User: What is the target, and where does the binder sit on it?

Advisor: The target is a PqqD family protein from Sporolactobacillus, possibly just one domain of it. The site spans a set of strands, their adjoining loops and neighboring helices. All structures here are computer models, and every binding outcome is a prediction drawn from them, not a measurement.

User: The binder is a minibinder of 63 residues, and these are the sequences.

Target: METYYIRKKDRDTVEVEDEDSLMIIDTDVSTVTRLNGTGSQCWALLKERQSSESLARSLLTEQKQVTGDNELSRLSSDIQIFLDEMVHCGLIENEG

Starting binder: SLFFDDPGGNPAIFNPPGMSAAERAEFVRFLREWLREVEAAGETDEKTERVKAALRKLIARNQ

Computed backbone of the complex, before any changes:
Amino acid sequence: METYYIRKKDRDTVEVEDEDSLMIIDTDVSTVTRLNGTGSQCWALLKERQSSESLARSLLTEQKQVTGDNELSRLSSDIQIFLDEMVHCGLIENEG
Amino acid sequence: SLFFDDPGGNPAIFNPPGMSAAERAEFVRFLREWLREVEAAGETDEKTERVKAALRKLIARNQ
Repeated sequence: METYYIRKKDRDTVEVEDEDSLMIIDTDVSTVTRLNGTGSQCWALLKERQSSESLARSLLTEQKQVTGDNELSRLSSDIQIFLDEMVHCGLIENEG
Repeated sequence: SLFFDDPGGNPAIFNPPGMSAAERAEFVRFLREWLREVEAAGETDEKTERVKAALRKLIARNQ
């Protein structure tokens, strides 16, 4: 079963760019979350529901990279870890 | 970088949940320094005012 994620809609967040990073300030839970450039790209896409695979495909297409099954699978696995961390931080939610 | 070394091309988060007391103190120092920088820049647009307000709330809740 493929799991989908989306930004939580009920959070008061402020986004600030700092060099090549994105800082997300969530005043509801008193957190600052810093994302690298790839994480920021995922965050932008998470305005719409996404899976680890859909994010991986979008990132590879954006980077114009030749995609083998191994490359997509590896990136999807790394993105899944990132998504789990974003859920734990309270910034995104599972949307089945 | 302000917190840790930047990982490679994979998406990454640099301040995971569950900060220790020492990590929280460092976080508050970072927030205070950031607020000072924003105030020194002197910008008054709406985005800047929201950033300052958010930083002040976070400092108050974590000190």

How do they meet?

Advisor: The binder has a long opening loop followed by two helices. Its loop residues 9 to 14 run along target R34 and N36 and reach the helical surface around F82. Its helices cover the target's strands, including the nonpolar V14, V16, M23, I25 and V32. Each variant is built on the running best and compared with it.

User: The first variant changes L to F at position 55 and R to Q at position 61, both in the second helix. What happens?

Advisor: It outperforms the start in silico and becomes the running best. Binder F55 packs on target I25, as leucine does. Binder Q61 keeps arginine's hydrogen bond to the backbone of target T27 and adds one to S30, a good use for an amide.

The pose also shifts. Binder F3 and F4 gain contact with target C42 and F82 respectively, and binder D5 pairs with the backbone of target R34, while binder W34 loses target I25. The credit cannot be divided between the mutations from this variant.

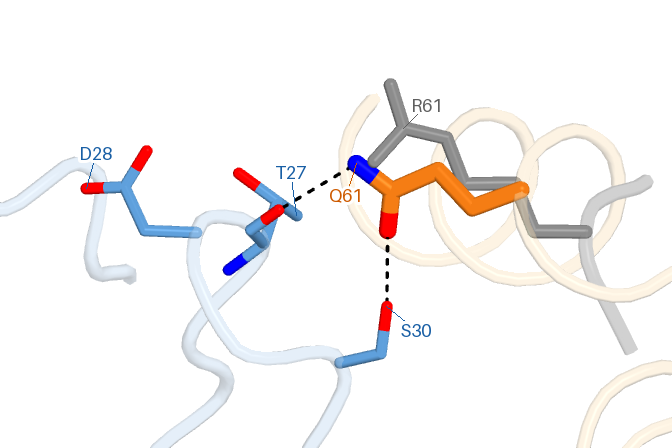
R to Q at position 61 near target T27, D28 and S30, with the old side chain in gray, the new one in orange and target residues in blue. In every panel, a dashed line is a polar contact in that particular model; only those that persist from model to model count as bonds in the text.

User: What about F to P at position 3, in the opening loop?

Advisor: Computed binding goes down. Binder F3 lies against target T38, G39, C42, D78, I79 and F82, and its backbone hydrogen bonds with N36. Proline makes no lasting contact, the pose moves, and the binder's neighboring L2 and F4 lose contacts too. Proline has neither an aromatic ring nor a backbone NH, so it probably gives up both ways of holding this spot.

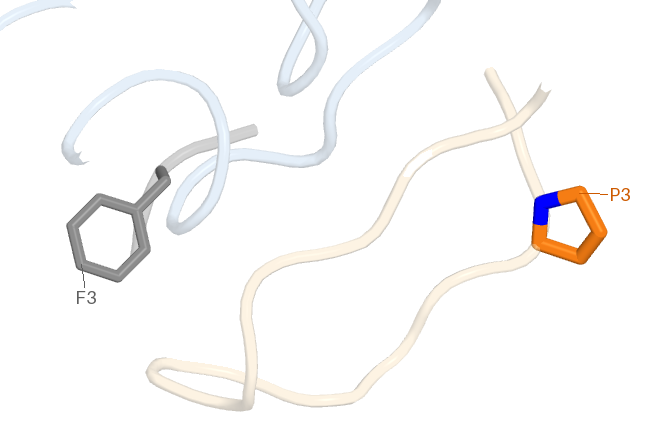
F to P at position 3, with the old binder laid onto the new pose and no target residue close enough to draw.

User: And S to M at position 1, the tip of that loop?

Advisor: This mutation is expected to reduce affinity. Binder S1 only grazes target N36, yet with methionine the complex cannot be modeled with confidence. So light a contact does not explain the result.

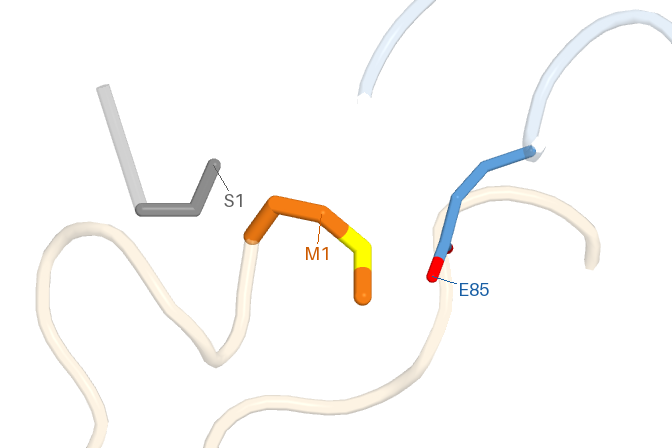
S to M at position 1 near target E85, with the variant laid onto the earlier pose.

User: How does D to N at position 5 fare?

Advisor: It underperforms in silico. Binder D5, in the loop, rests against target S21, R34 and L35 and pairs with the backbone of R34. The asparagine variant has no reliable pose. Since the two side chains are similar in size, losing the negative charge beside the target's arginine may be what matters.

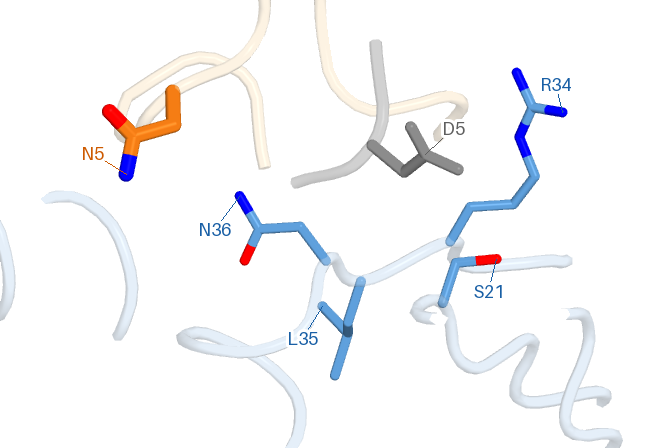
D to N at position 5 beside target S21, R34, L35 and N36, with the variant laid onto the earlier pose.

User: In the first helix, what does F to Y at position 27 do?

Advisor: Predicted binding stays about level, and the running best keeps phenylalanine. Either ring packs on target V32, and tyrosine's hydroxyl allows a new hydrogen bond to the backbone of target S30. That bond may simply repay the cost of taking the hydroxyl out of water.

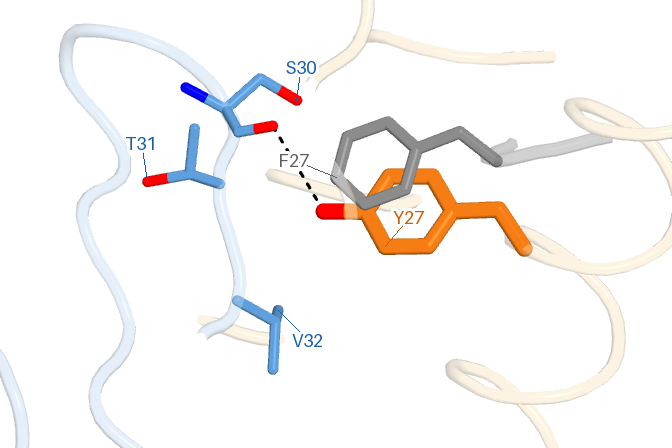
F to Y at position 27 beside target S30, T31 and V32.

User: And F to L at position 27?

Advisor: Here computed binding drops. Binder F27 covers target V32, whereas leucine leaves the binder's placement uncertain. Together with the tyrosine result, this suggests that the position needs the reach or flat face of an aromatic ring, beyond simple hydrophobicity.

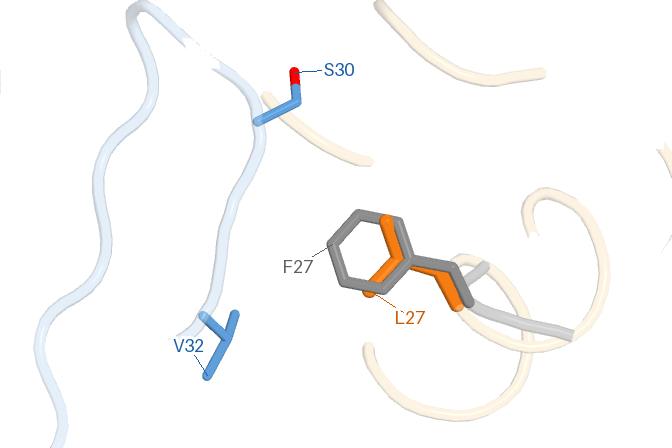
F to L at position 27 near target S30 and V32, with the variant laid onto the earlier pose.

User: Back in the loop, what about D to K at position 5?

Advisor: Lysine is expected to reduce affinity. No dependable pose emerges to replace the aspartate's contacts with target S21, R34 and L35. A long, positive side chain is plausibly a poor neighbor for the positive R34.

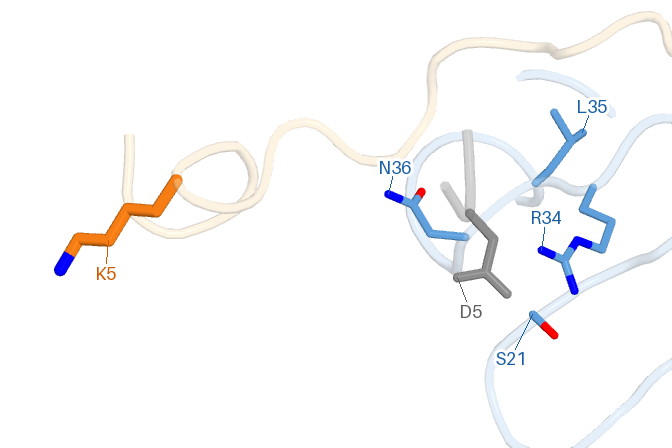
D to K at position 5 beside target S21, R34, L35 and N36, with the variant laid onto the earlier pose.

User: What comes of N to D at position 62, near the end of the second helix?

Advisor: The variant falls behind the running best in silico. Binder N62 hydrogen bonds to target S30, and with aspartate the modeled arrangement is uncertain. Aspartate cannot donate a hydrogen bond as the amide can, and it brings negative charge toward an already acidic target. Either could contribute.

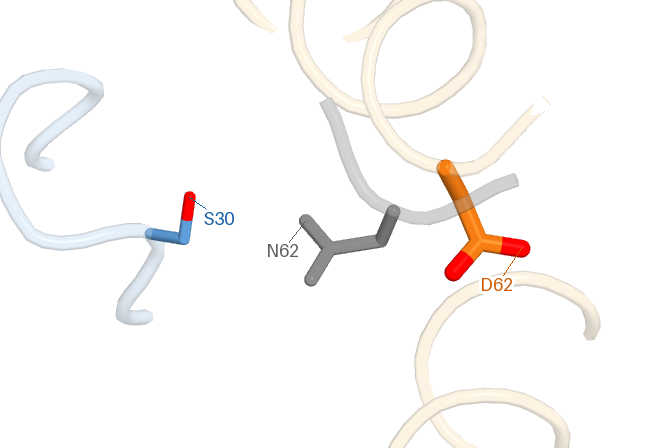
N to D at position 62 near target S30, with the variant laid onto the earlier pose.

User: How about F to N at position 4, in the loop?

Advisor: Computed binding goes down. Binder F4 sits between the target's strand residues T33 and L35 and its helix residues F82, E85 and M86. Asparagine yields no trustworthy pose, probably because a small polar group cannot fill this largely nonpolar space.

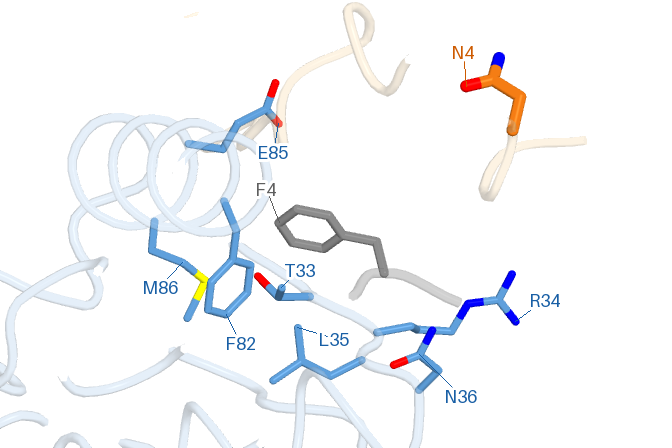
F to N at position 4 among target T33, L35, F82, E85 and M86, with the variant laid onto the earlier pose.

User: What does A to S at position 54 do in the second helix?

Advisor: It underperforms in silico. Binder A54 tucks its methyl group against target V14 and I25, and the serine variant cannot be placed reliably. Those nonpolar side chains offer a hydroxyl no partner, and serine also favors helices less than alanine does.

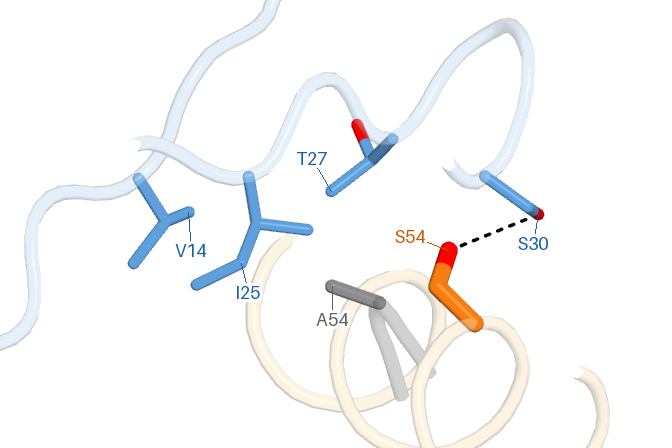
A to S at position 54 near target V14, I25, T27 and S30.

User: Earlier in that helix, what about K to H at position 47?

Advisor: The mutation is expected to enhance affinity, and it is carried into the running best. Binder K47 only brushes target E15, V16 and E17, whereas H47 hydrogen bonds to the backbone of E15. Binder R50 also gains a bond to the backbone of target T13, and binder V51 packs on target V14. The shorter, stiffer histidine may help seat this part of the helix along the strand.

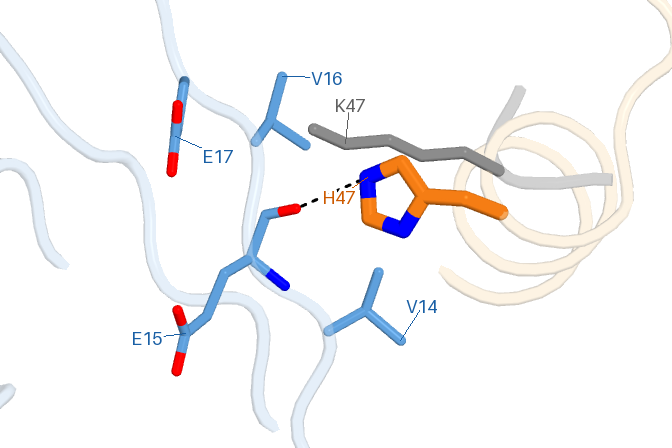
K to H at position 47 beside target V14, E15, V16 and E17.

User: And A to P at position 12, in the binder's loop?

Advisor: Computed binding is essentially unchanged, so alanine stays. Both residues hydrogen bond backbone to backbone with target R34, which proline can still do through its carbonyl. A new salt bridge between binder K57 and target D12 brings no clear benefit.

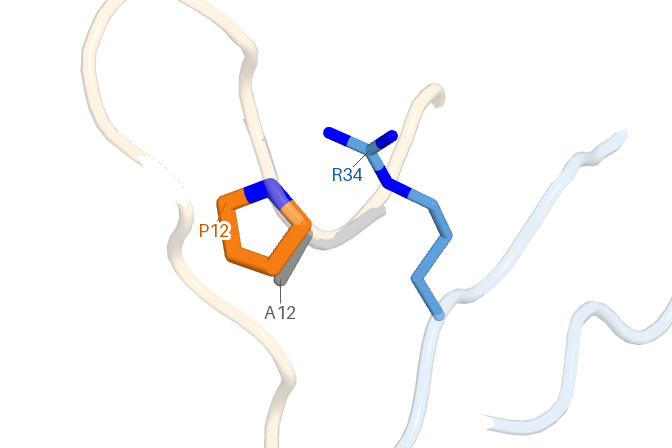
A to P at position 12 beside target R34.

User: What if the second helix takes both A to N at position 54 and K to T at position 57?

Advisor: The pair is expected to reduce affinity. Binder N54 retains alanine's contacts with target V14 and I25 and also reaches T27, which binder T57 touches as lysine does. Elsewhere, binder I13 loses target C89 and binder V51 loses target V14. A polar group at 54 may again be unwelcome, but the effect of threonine cannot be separated out.

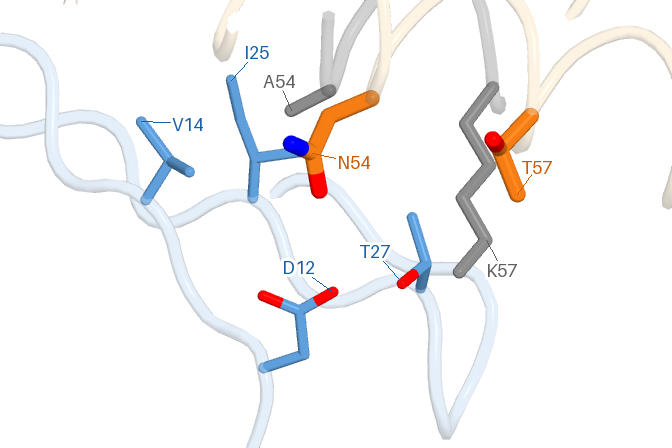
A to N at position 54 and K to T at position 57, near target D12, V14, I25 and T27.

User: How do F to L at position 14, in the loop, and F to M at position 27 fare together?

Advisor: Computed binding falls. Both binder phenylalanines pack on target V32, and F14 also pairs with its backbone. In the variant the pose shifts: binder L14 moves to target R34, L35 and N36, and binder M27 has no stable contact. Binder S1 and L2 let go of target N36, while binder N10 bonds there as in the starting design. The rings around V32 may help keep the loop aligned, though neither mutation can be blamed alone.

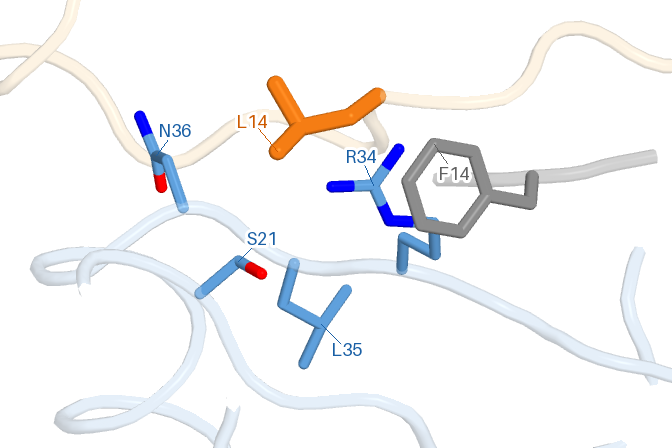
F to L at position 14 near target S21, R34, L35 and N36, with the old binder laid onto the new pose.

User: What about F to M at position 3 with D to S at position 5?

Advisor: This variant underperforms in silico. In the running best, binder F3 packs against the target's helices, and binder D5 has a hydrogen bond to target S21 and a salt bridge to R34. Neither replacement holds a steady contact, the pose moves, and binder S1 and L2 lose target N36. The start of the loop appears to come loose, and either mutation could be responsible.

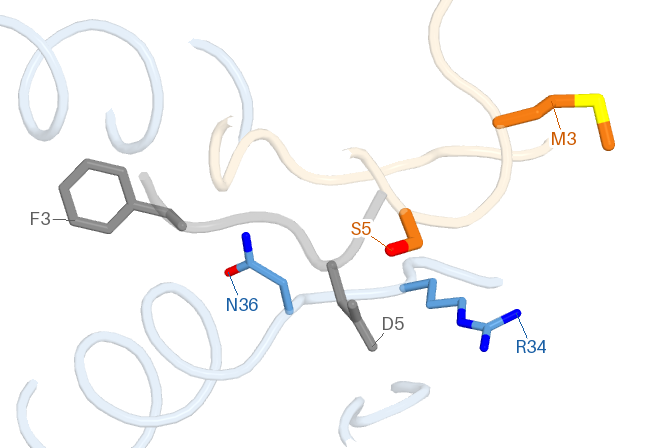
F to M at position 3 and D to S at position 5 near target R34 and N36, with the old binder laid onto the new pose.

User: And D to E at position 5?

Advisor: Predicted affinity decreases. Glutamate keeps none of aspartate's contacts with target S21, R34, L35 and N36 in any lasting way, and binder S1 loses its bond to target N36. The charge is the same, so the extra length seems to fit poorly in this version of the binder.

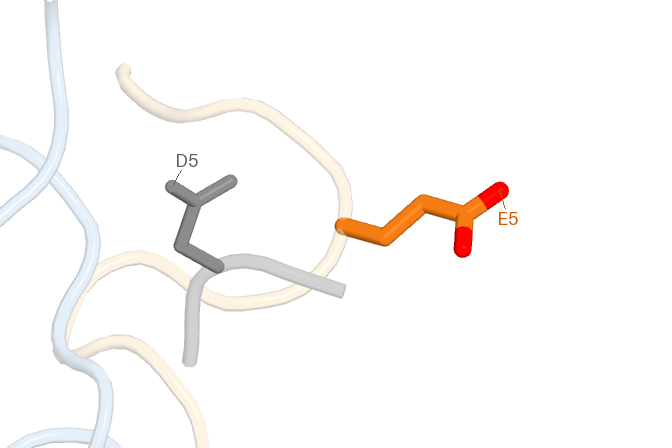
D to E at position 5, with the old binder laid onto the new pose and no target residue close enough to draw.

User: What does A to G at position 12 do?

Advisor: It performs about as well as the running best in silico and is not adopted. Binder G12 preserves the backbone bond to target R34. With alanine, proline and glycine all comparable, the main chain seems to do the work here.

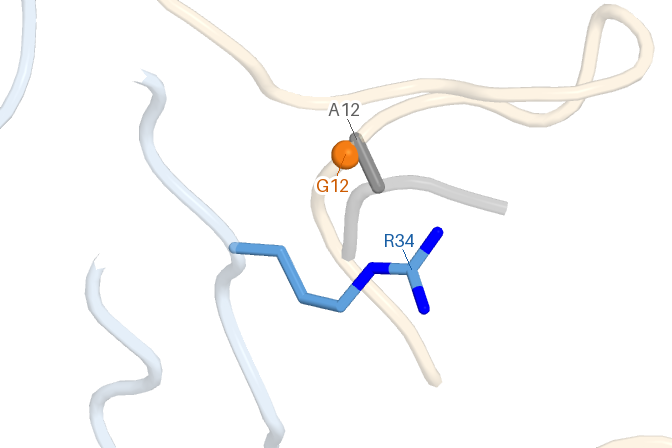
A to G at position 12 beside target R34.

User: And F to L at position 55, in the second helix?

Advisor: Computed binding goes up by a large margin, making this the running best. Binder F55 touches target M23 and I25, while the restored leucine touches only I25. However, binder W34 now gains contact with target I25 and V32. The smaller leucine probably leaves room for the tryptophan to settle onto the strands. This also suggests that the first variant's gain owes more to Q61 than to F55.

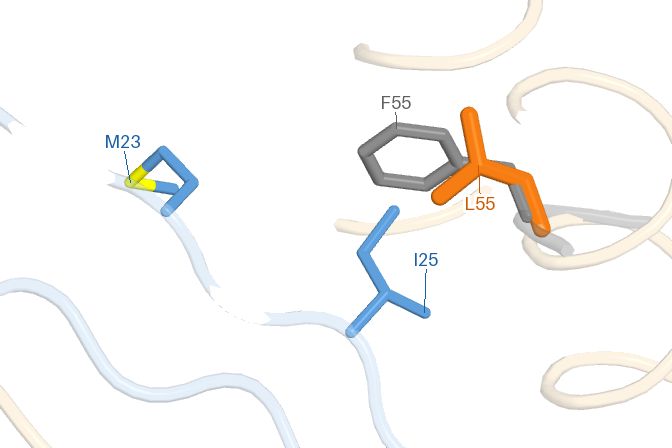
F to L at position 55 beside target M23 and I25.

User: What about D to E at position 5 together with A to P at position 12?

Advisor: Predicted affinity hardly moves, and neither mutation is kept. Binder E5 retains the backbone bond and packing with target R34 but lacks aspartate's contacts with S21 and N36. Binder P12 keeps its backbone bond to target R34. Glutamate is tolerated this time, but both P12 and L55 differ from the earlier glutamate variant, so the cause is unclear.

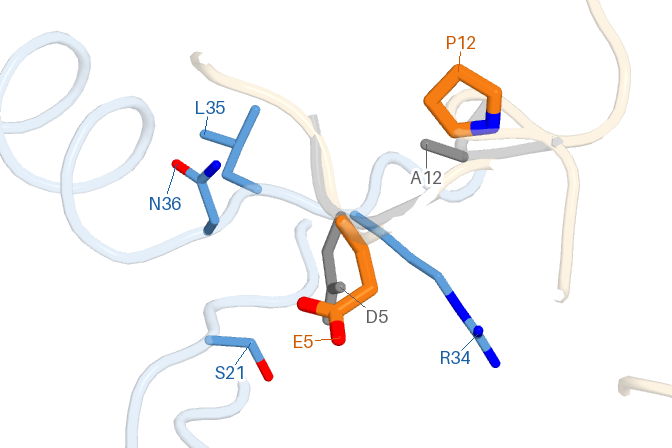
D to E at position 5 and A to P at position 12, near target S21, R34, L35 and N36.

User: Which design is best overall?

Advisor: It is the variant with leucine restored at position 55. It differs from the start by K to H at position 47 and R to Q at position 61. It far outperforms the start in silico, and its interface is modeled with confidence.

Final binder: SLFFDDPGGNPAIFNPPGMSAAERAEFVRFLREWLREVEAAGETDEHTERVKAALRKLIAQNQ

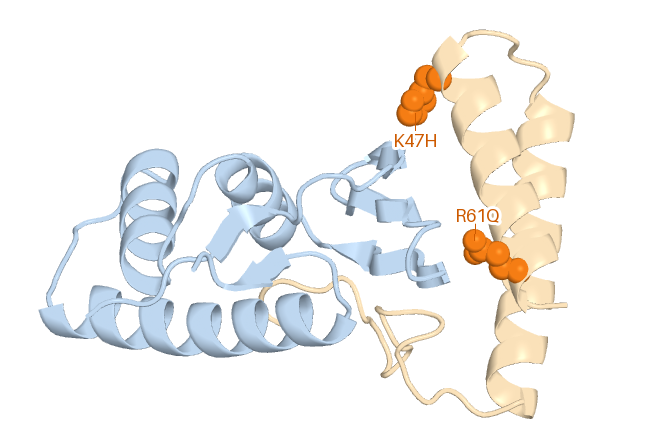
The whole final complex, with the target in pale blue, the binder in pale orange and the side chains that differ from the start as orange spheres.

User: So what does this target want from a binder?

Advisor: The predictions favor a loop that follows the backbone of target V32, R34 and N36, anchored by binder F3 against the target's helices and binder F4 between its strand and helix. Aspartate is the most dependable choice at binder position 5, beside target S21 and R34, while position 12 accepts alanine, glycine or proline.

Over the target's strands, they favor an aromatic ring at binder position 27, probably another at 14, and W34 on the nonpolar surface, with a small alanine at 54 and leucine at 55. At the rim, they favor hydrogen bonding side chains: binder H47 to the backbone of target E15, and binder Q61 and N62 toward target S30.

The predictions argue against removing the loop's aromatic anchors, putting methionine at binder position 1, making 5 neutral or positive, making 54 polar, crowding 55 with a ring or placing a negative charge at 62.